Client: My target is a PASTA domain-containing protein from Streptomyces: MKEAVEKDLGFSVRDATDLGRTVDLQHAELWRACLTREGAGTDSIDFGAVPRGETCPSHWNAHVPTPKTPDLIGKDFDKSYTQLLKKGYNSRFIDVFYGGPGIVDQQEISRVHGEICSQSPKPGEPYDPTENVALHVAIGKCPSV

The starting design is a 63-residue minibinder: RLEDNRSIFEGEPLEIEILEEKPDRIIIIVKIRDLDGEIYVFRYILYFTENGKLYDLKRKALN

Modelled complex:
């Protein structure tokens, strides 16, 4: 990946599997490159990547079972957010509501501390790379009722 | 209410089509150019409190 950038070559980083994840370039260190192929443009290269905890497939679009949405309800936001990123969720598709109405800007995510009170999709729902994850986080502990 | 929440797009909105507008929610289709120049088409469902504050959203990439 670095050599293509240094030579001003066009490149993309894509999910190597059939899950269709959008690789989060803001957290590219959580991904590893597995495959290369000729890109769509002139002098371009596609890199096929997976999250570092996953096994590199032997070919593009290898089938993997659809993961289930993790259960984050009642857990610490900082740890849960990191867990999502490590599982290949894209930070741009994670929407956070902190202490009430009003979405948290991406640049201010590091200021969110507290317990996750609700989530969408619900725990156990099949992963869908086209949908956002919405997290509602308390300032501190979630209300008992 | 939509204008107060433009940061939800995470990019430049090129086209916005309002499909439904009710006191408690707005459904839109938005064509967005992100910071990398990629074009996305999203359907957003925006949920509002009685005071007009955004408290939840769902969005789905259509392209």
């Amino acid at each position: 990946m670095k050599e293509a950038v240094e030579k001003d070559l066009g490149f993309s980083v894509r999910d190597a599997t059939d899950l269709g994840r959008t690789v989060d370039l803001q957290h590219a260190e959580l991904w590893r490159a597995c495959l290369t192929r000729e890109g769509a443009g002139t002098d371009s290269i596609d890199f096929g990547a997976v999250p570092r905890g996953e096994t590199c497939p032997s070919h593009w679009n290898a089938h993997v079972p659809t993961p289930k949405t993790p259960d984050l309800i009642g857990k610490d936001f900082d740890k849960s957010y990191t867990q999502l990123l490590k599982k290949g969720y894209n930070s741009r598709f994670i929407d956070v509501f902190y202490g009430g109405p009003g979405i948290v800007d991406q640049q201010e995510i590091s200021r969110v501390h507290g317990e996750i009170c609700s989530q969408s999709p619900k725990p156990g729902e099949p992963y869908d790379p086209t949908e956002n994850v919405a997290l509602h986080v308390a300032i501190g502990k979630c209300p008992s009722v | 209410r939509l204008e107060d929440n433009r940061s939800i797009f995470e990019g430049e909105p090129l086209e916005i089509e309002i499909l439904e507008e009710k006191p408690d929610r707005i459904i839109i289709i938005v064509k967005i150019r992100d910071l990398d120049g990629e074009i996305y088409v999203f359907r957003y469902i925006l949920y509002f409190t009685e005071n007009g504050k955004l408290y939840d959203l769902k969005r789905k990439a259509l392209n």

How does it sit on the target?

Consultant: Its fourth strand forms backbone hydrogen bonds with target T130 and N132. Binder L54 and L57 rest against target F97, and binder F42 against target F93. Salt bridges join binder D34 to target R92, R59 to target D95, and K60 to target D128 and E131. Any residue numbered above 63 is the target's. All structures and binding outcomes here are computed, with no experimental test.

Client: Which binds more tightly, the E10R plus R59V mutant or our starting baseline?

Consultant: The baseline, by a wide predicted margin. E10 sits near the like charge of target D95, while R59 pairs with D95 and hydrogen-bonds to the R92 backbone. Valine's side chain can do neither, but the mutant has no reliable pose, so the cause is uncertain.

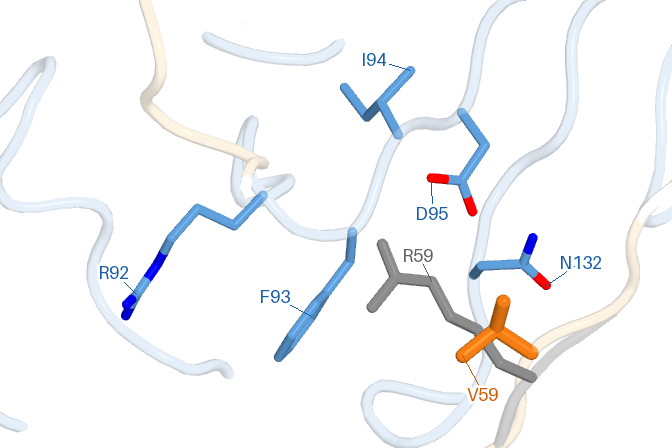
R59V overlaid on the earlier pose near target R92 and D95, with the old side chain gray, the new one orange and target residues blue. Here and below, any dashes link polar atoms that lie close in one sampled model; the text goes by what most predictions agree on, which may be fewer bonds.

Client: Would K60Y with A61Q hurt binding?

Consultant: Yes, it's predicted to hurt badly. Tyrosine cannot replace K60's salt bridges to target D128 and E131. That may matter, but the mutant cannot be placed confidently, and A61Q could contribute.

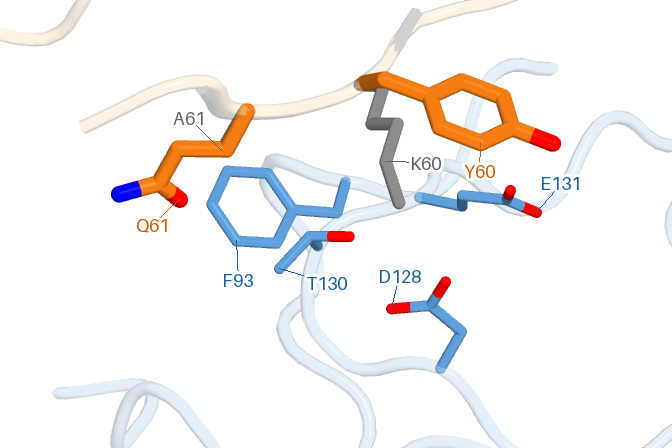
K60Y and A61Q overlaid on the earlier pose near target D128, T130 and E131.

Client: Does binding rise after R59Y alone?

Consultant: No, predicted binding falls sharply, again without a dependable pose. A bulky, neutral ring may fit poorly where arginine reaches between target R92, D95 and N132.

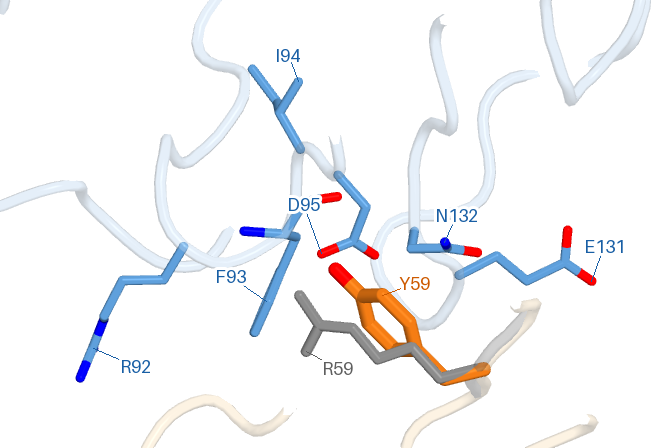
R59Y overlaid on the earlier pose near target R92, D95 and N132.

Client: Is S7H with E10R enhancing, neutral or detrimental?

Consultant: Enhancing, in the prediction. S7 only grazes target I103, whereas H7 lies against it and hydrogen-bonds to its backbone. R10 replaces a likely repulsion from target D95 with a salt bridge, and bonds to Q106 and the backbones of S91, R92 and I94. Either mutation could contribute, and both enter the baseline.

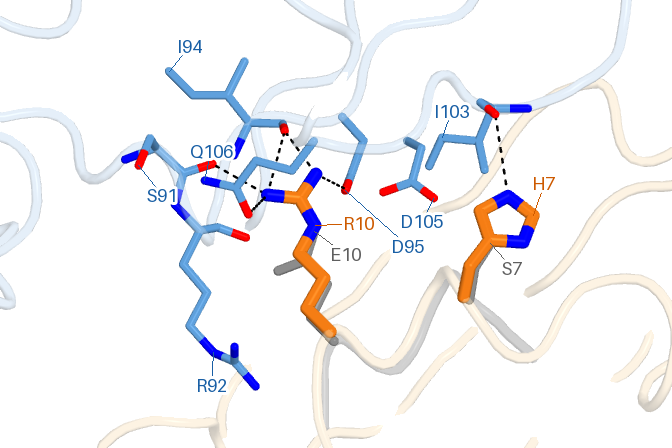
E10R and S7H with target R92, D95, I103 and Q106.

Client: How would you characterise G37S with D56N?

Consultant: Impaired binding is predicted. Position 37 has no steady target contact either way. D56 leans on target H136, which N56 only brushes. That loosening may matter, as might replacing a flexible glycine within the binder.

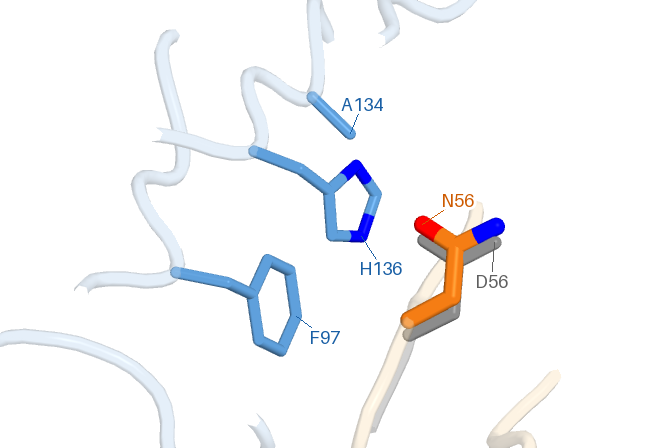
D56N with target F97, A134 and H136.

Client: Does Y55K reduce affinity?

Consultant: No, modelled affinity increases, and K55 joins the baseline. Y55 touches target P101 and bonds through its backbone to H136, while lysine scarcely reaches either. Binder L54 gains contact with target I103 and binder Y40 loses R92, so the contacts don't clearly explain the gain.

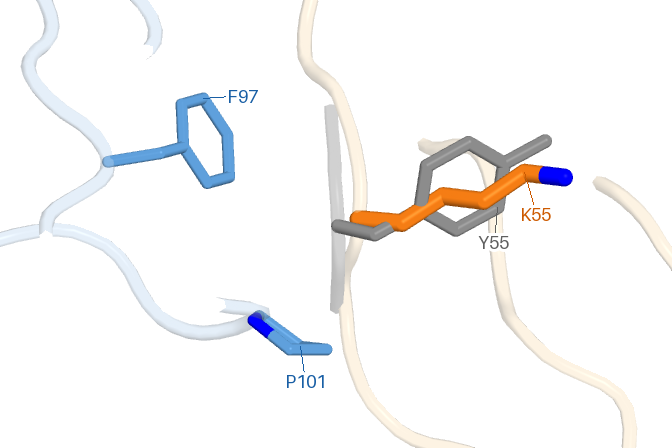
Y55K with target F97 and P101.

Client: Which binds more tightly, the H7F plus K53F mutant or the baseline?

Consultant: The baseline is predicted to be far tighter. F7 meets target D105 but cannot make histidine's hydrogen bond to the I103 backbone. F53 touches target P101 as lysine does. Binder L54 and L57 also lose I103, suggesting that the pair unsettles this patch.

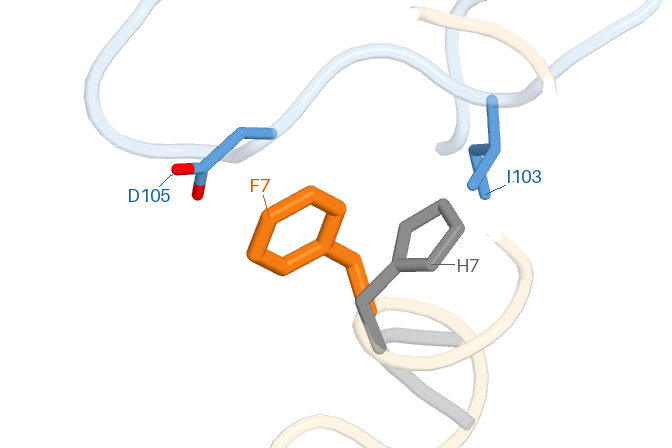
H7F with target I103 and D105.

Client: Would L54V with K58A hurt?

Consultant: Yes, a large loss is predicted. The shorter V54 keeps the backbone bond to target G102 but gives up leucine's contacts with F97 and I103. Position 58 has little target contact before or after. Lost packing is plausible as a cause, though neither mutation is isolated.

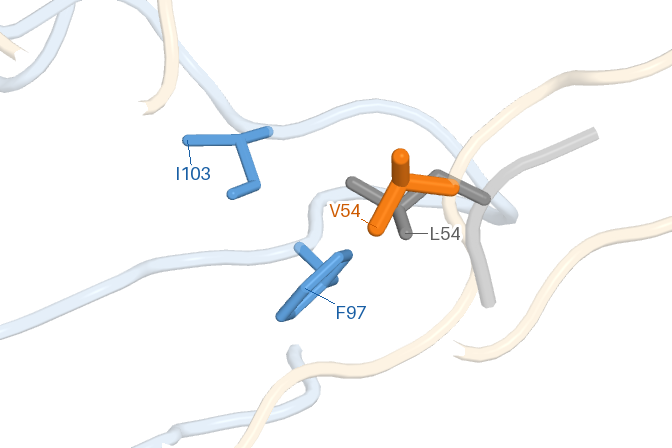
L54V with target F97 and I103.

Client: Does binding rise after T49D with A61L?

Consultant: Yes, predicted binding rises, and both are carried forward. L61 keeps alanine's contact and backbone bond with target T130 and also reaches F93. Position 49 only skims target P101 either way. Covering an aromatic ring with leucine could explain the gain, though D49 may contribute.

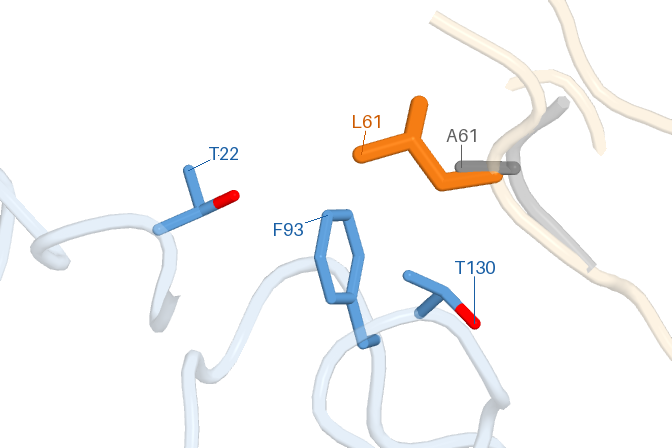
A61L with target T22, F93 and T130.

Client: How would you classify L57Y: enhancing, neutral or detrimental?

Consultant: Strongly detrimental, as modelled. Tyrosine still touches target D95, F97 and I103 and adds a hydrogen bond to D95, but the backbone bond to N132 disappears. Binder L54 also loses F97, so the larger ring may displace its neighbours.

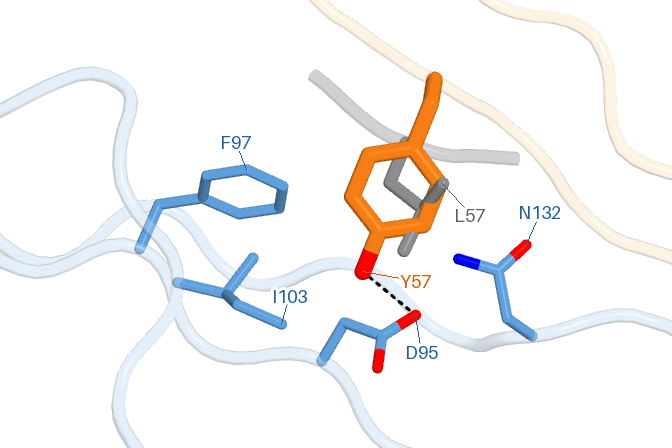
L57Y with target D95, F97, I103 and N132.

Client: What is the binding outcome of F42L with K60R?

Consultant: Essentially unchanged in the prediction, so the baseline stays. L42 still meets target F93, and R60 retains the salt bridges to D128 and E131. Each mutation appears to preserve the relevant chemistry, hydrophobic at 42 and positive at 60.

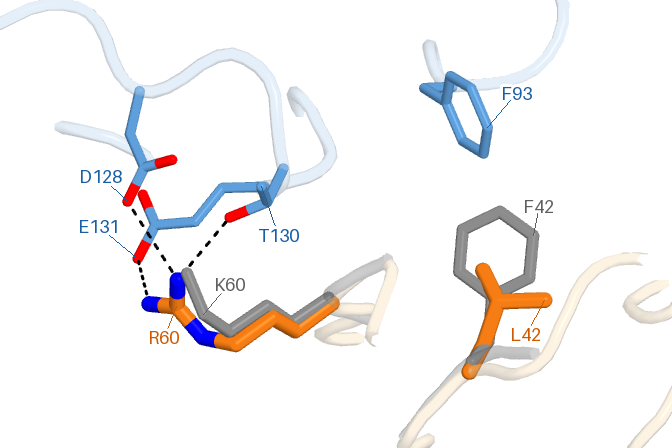
K60R and F42L with target F93, D128, T130 and E131.

Client: Does K58Y reduce affinity?

Consultant: Yes, computed affinity drops steeply. In the current baseline, K58 hydrogen-bonds to target S120, whereas tyrosine merely lies against it. Binder R10 loses its backbone bond to R92, and D56 its packing against H136. Despite new contacts elsewhere, the ring may shift the interface unfavorably.

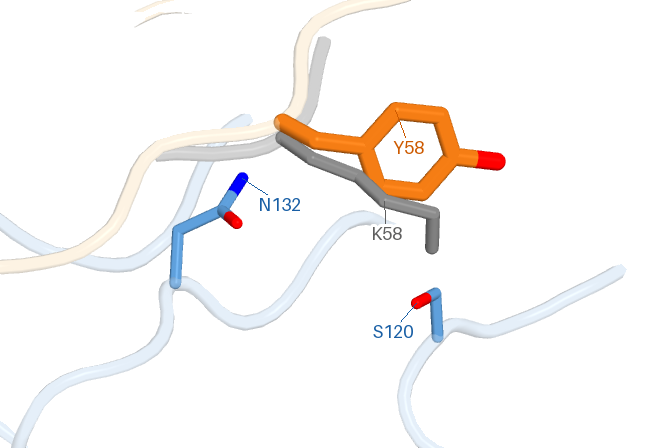
K58Y with target S120 and N132.

Client: Which binds more tightly, the R10Y plus L61K mutant or the baseline?

Consultant: Neither; they are predicted to be about equivalent, and the baseline stands. Y10 trades the salt bridge to target D95 for a hydrogen bond and still bonds to the I94 backbone. K61 keeps leucine's contacts with F93 and T130, probably through its hydrocarbon stem.

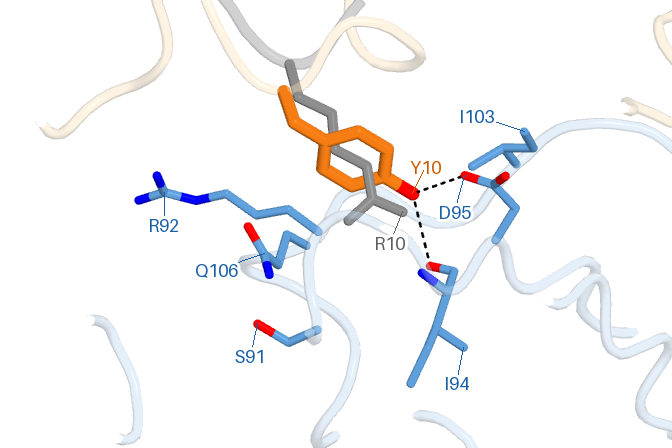
R10Y with target R92, I94, D95 and Q106.

Client: Would F42Y hurt how the binder sticks?

Consultant: Yes, it's expected to hurt. Either ring contacts target F93, but with tyrosine, binder L61 loses its hold on F93. The added hydroxyl may disturb their shared packing.

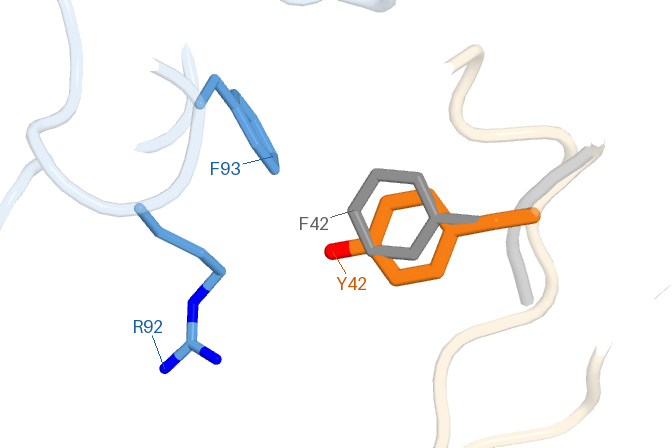
F42Y with target R92 and F93.

Client: Does binding rise after F42Q with K58H?

Consultant: No, predicted binding stays about flat, and neither is kept. Q42 largely withdraws from target F93, and H58 lacks lysine's bond to S120. New contacts may compensate, including binder Y40 with F93 and binder I8 with I103.

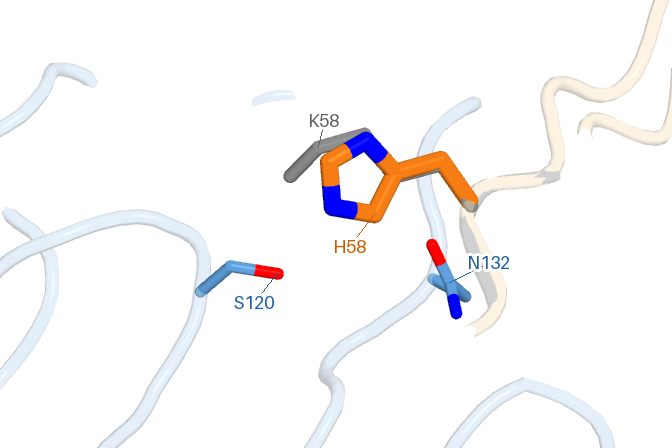
K58H with target S120 and N132.

Client: Is L54Y enhancing, neutral or detrimental?

Consultant: Highly detrimental, by prediction. Tyrosine retains leucine's contacts with target F97 and I103 but loses the backbone bond to G102, while binder K53 leaves P101. The ring may push the two loops apart.

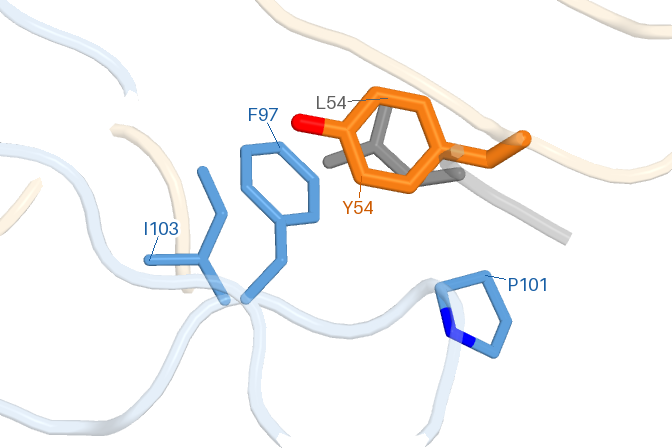
L54Y with target F97, P101 and I103.

Client: How would you characterise L57F?

Consultant: Greatly impaired binding is predicted. Phenylalanine keeps leucine's contacts, including the backbone bond to target N132, yet binder L54 loses both F97 and I103. As with tyrosine here, an aromatic ring seems to crowd out the neighbouring leucine.

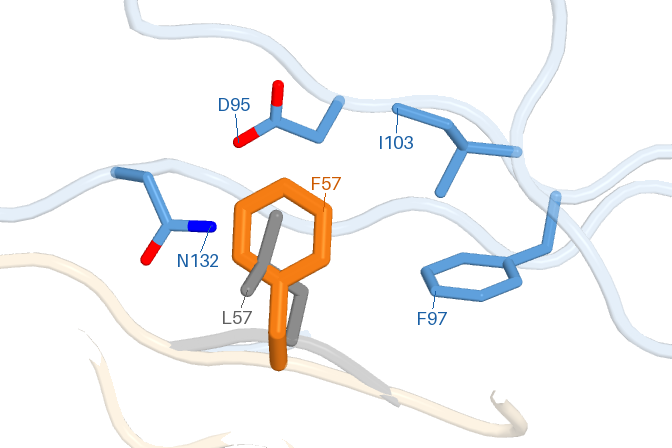
L57F with target D95, F97, I103 and N132.

Client: Does L54S with R59H reduce affinity?

Consultant: No, modelled affinity seems steady, and the baseline is retained. S54 leaves target F97 but keeps the G102 bond and adds one to the I103 backbone. H59 loses arginine's links to D95 and R92, keeps the N132 backbone bonds and gains F93. With binder R10 also present to engage D95, the salt bridge from 59 may be dispensable.

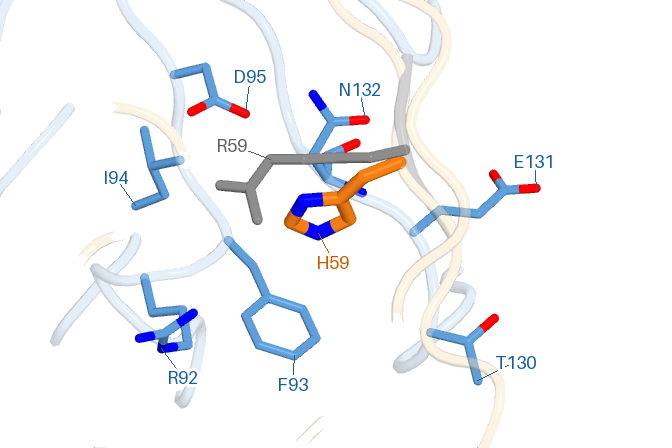
R59H with target R92, F93, D95 and N132.

Client: Which binds more tightly, the I8L plus R10L mutant or the baseline?

Consultant: The baseline, according to the prediction. L8 makes fuller contact with target I103, but L10 exchanges arginine's salt bridge and hydrogen bonds for contact with F93. Binder H7 also loses its bond to I103. The lost polar interactions probably outweigh the added packing.

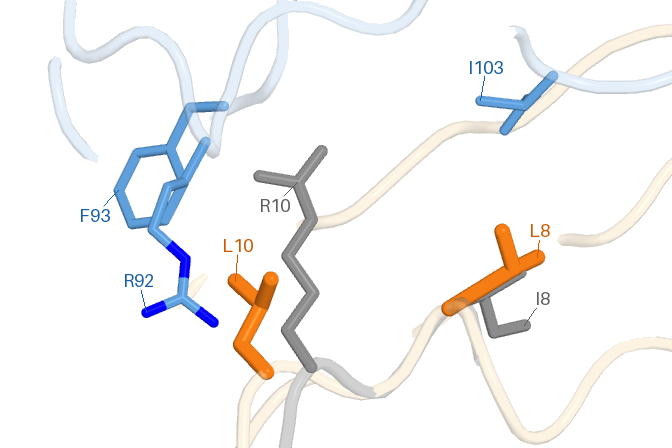
R10L and I8L near target R92, F93 and I103, with the old binder overlaid on the new pose.

Client: Which design comes out best overall?

Consultant: The one carrying S7H, E10R, T49D, Y55K and A61L, which has a confidently modelled interface and is predicted to bind far better than the start. Its sequence is: RLEDNRHIFRGEPLEIEILEEKPDRIIIIVKIRDLDGEIYVFRYILYFDENGKLKDLKRKLLN

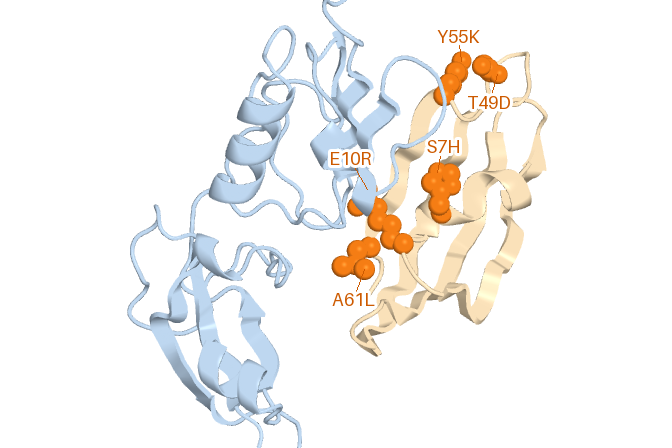
The final complex, with the target pale blue, the binder pale orange and side chains that differ from the start as orange spheres.

Client: What does this target want from a binder?

Consultant: The predictions favor a strand whose backbone bonds to target T130 and N132 through binder positions 57, 59 and 61, with positive side chains facing the nearby acids. That means lysine or arginine at 60 for target D128 and E131, and arginine at 10 and 59 for D95. Tyrosine at 10 and histidine at 59 are tolerated, though each appears only in a double mutant.

Around target F97 and I103, they favor leucine at 57 and a residue at 54 that preserves the G102 backbone bond while engaging I103, as leucine and serine do. Histidine at 7 adds a hydrogen bond there. A side chain at 61 long enough to reach target F93 also appears useful, and lysine is preferred to tyrosine at 55, for unclear reasons.

The main thing to avoid is added aromatic bulk in the central stretch: tyrosine at 54, 57, 58 or 59, or phenylalanine at 57, each sharply weakens predicted binding on its own. Tyrosine at 42 also costs, though less. Even a side chain that keeps its own contacts can be a poor choice if its neighbours lose theirs.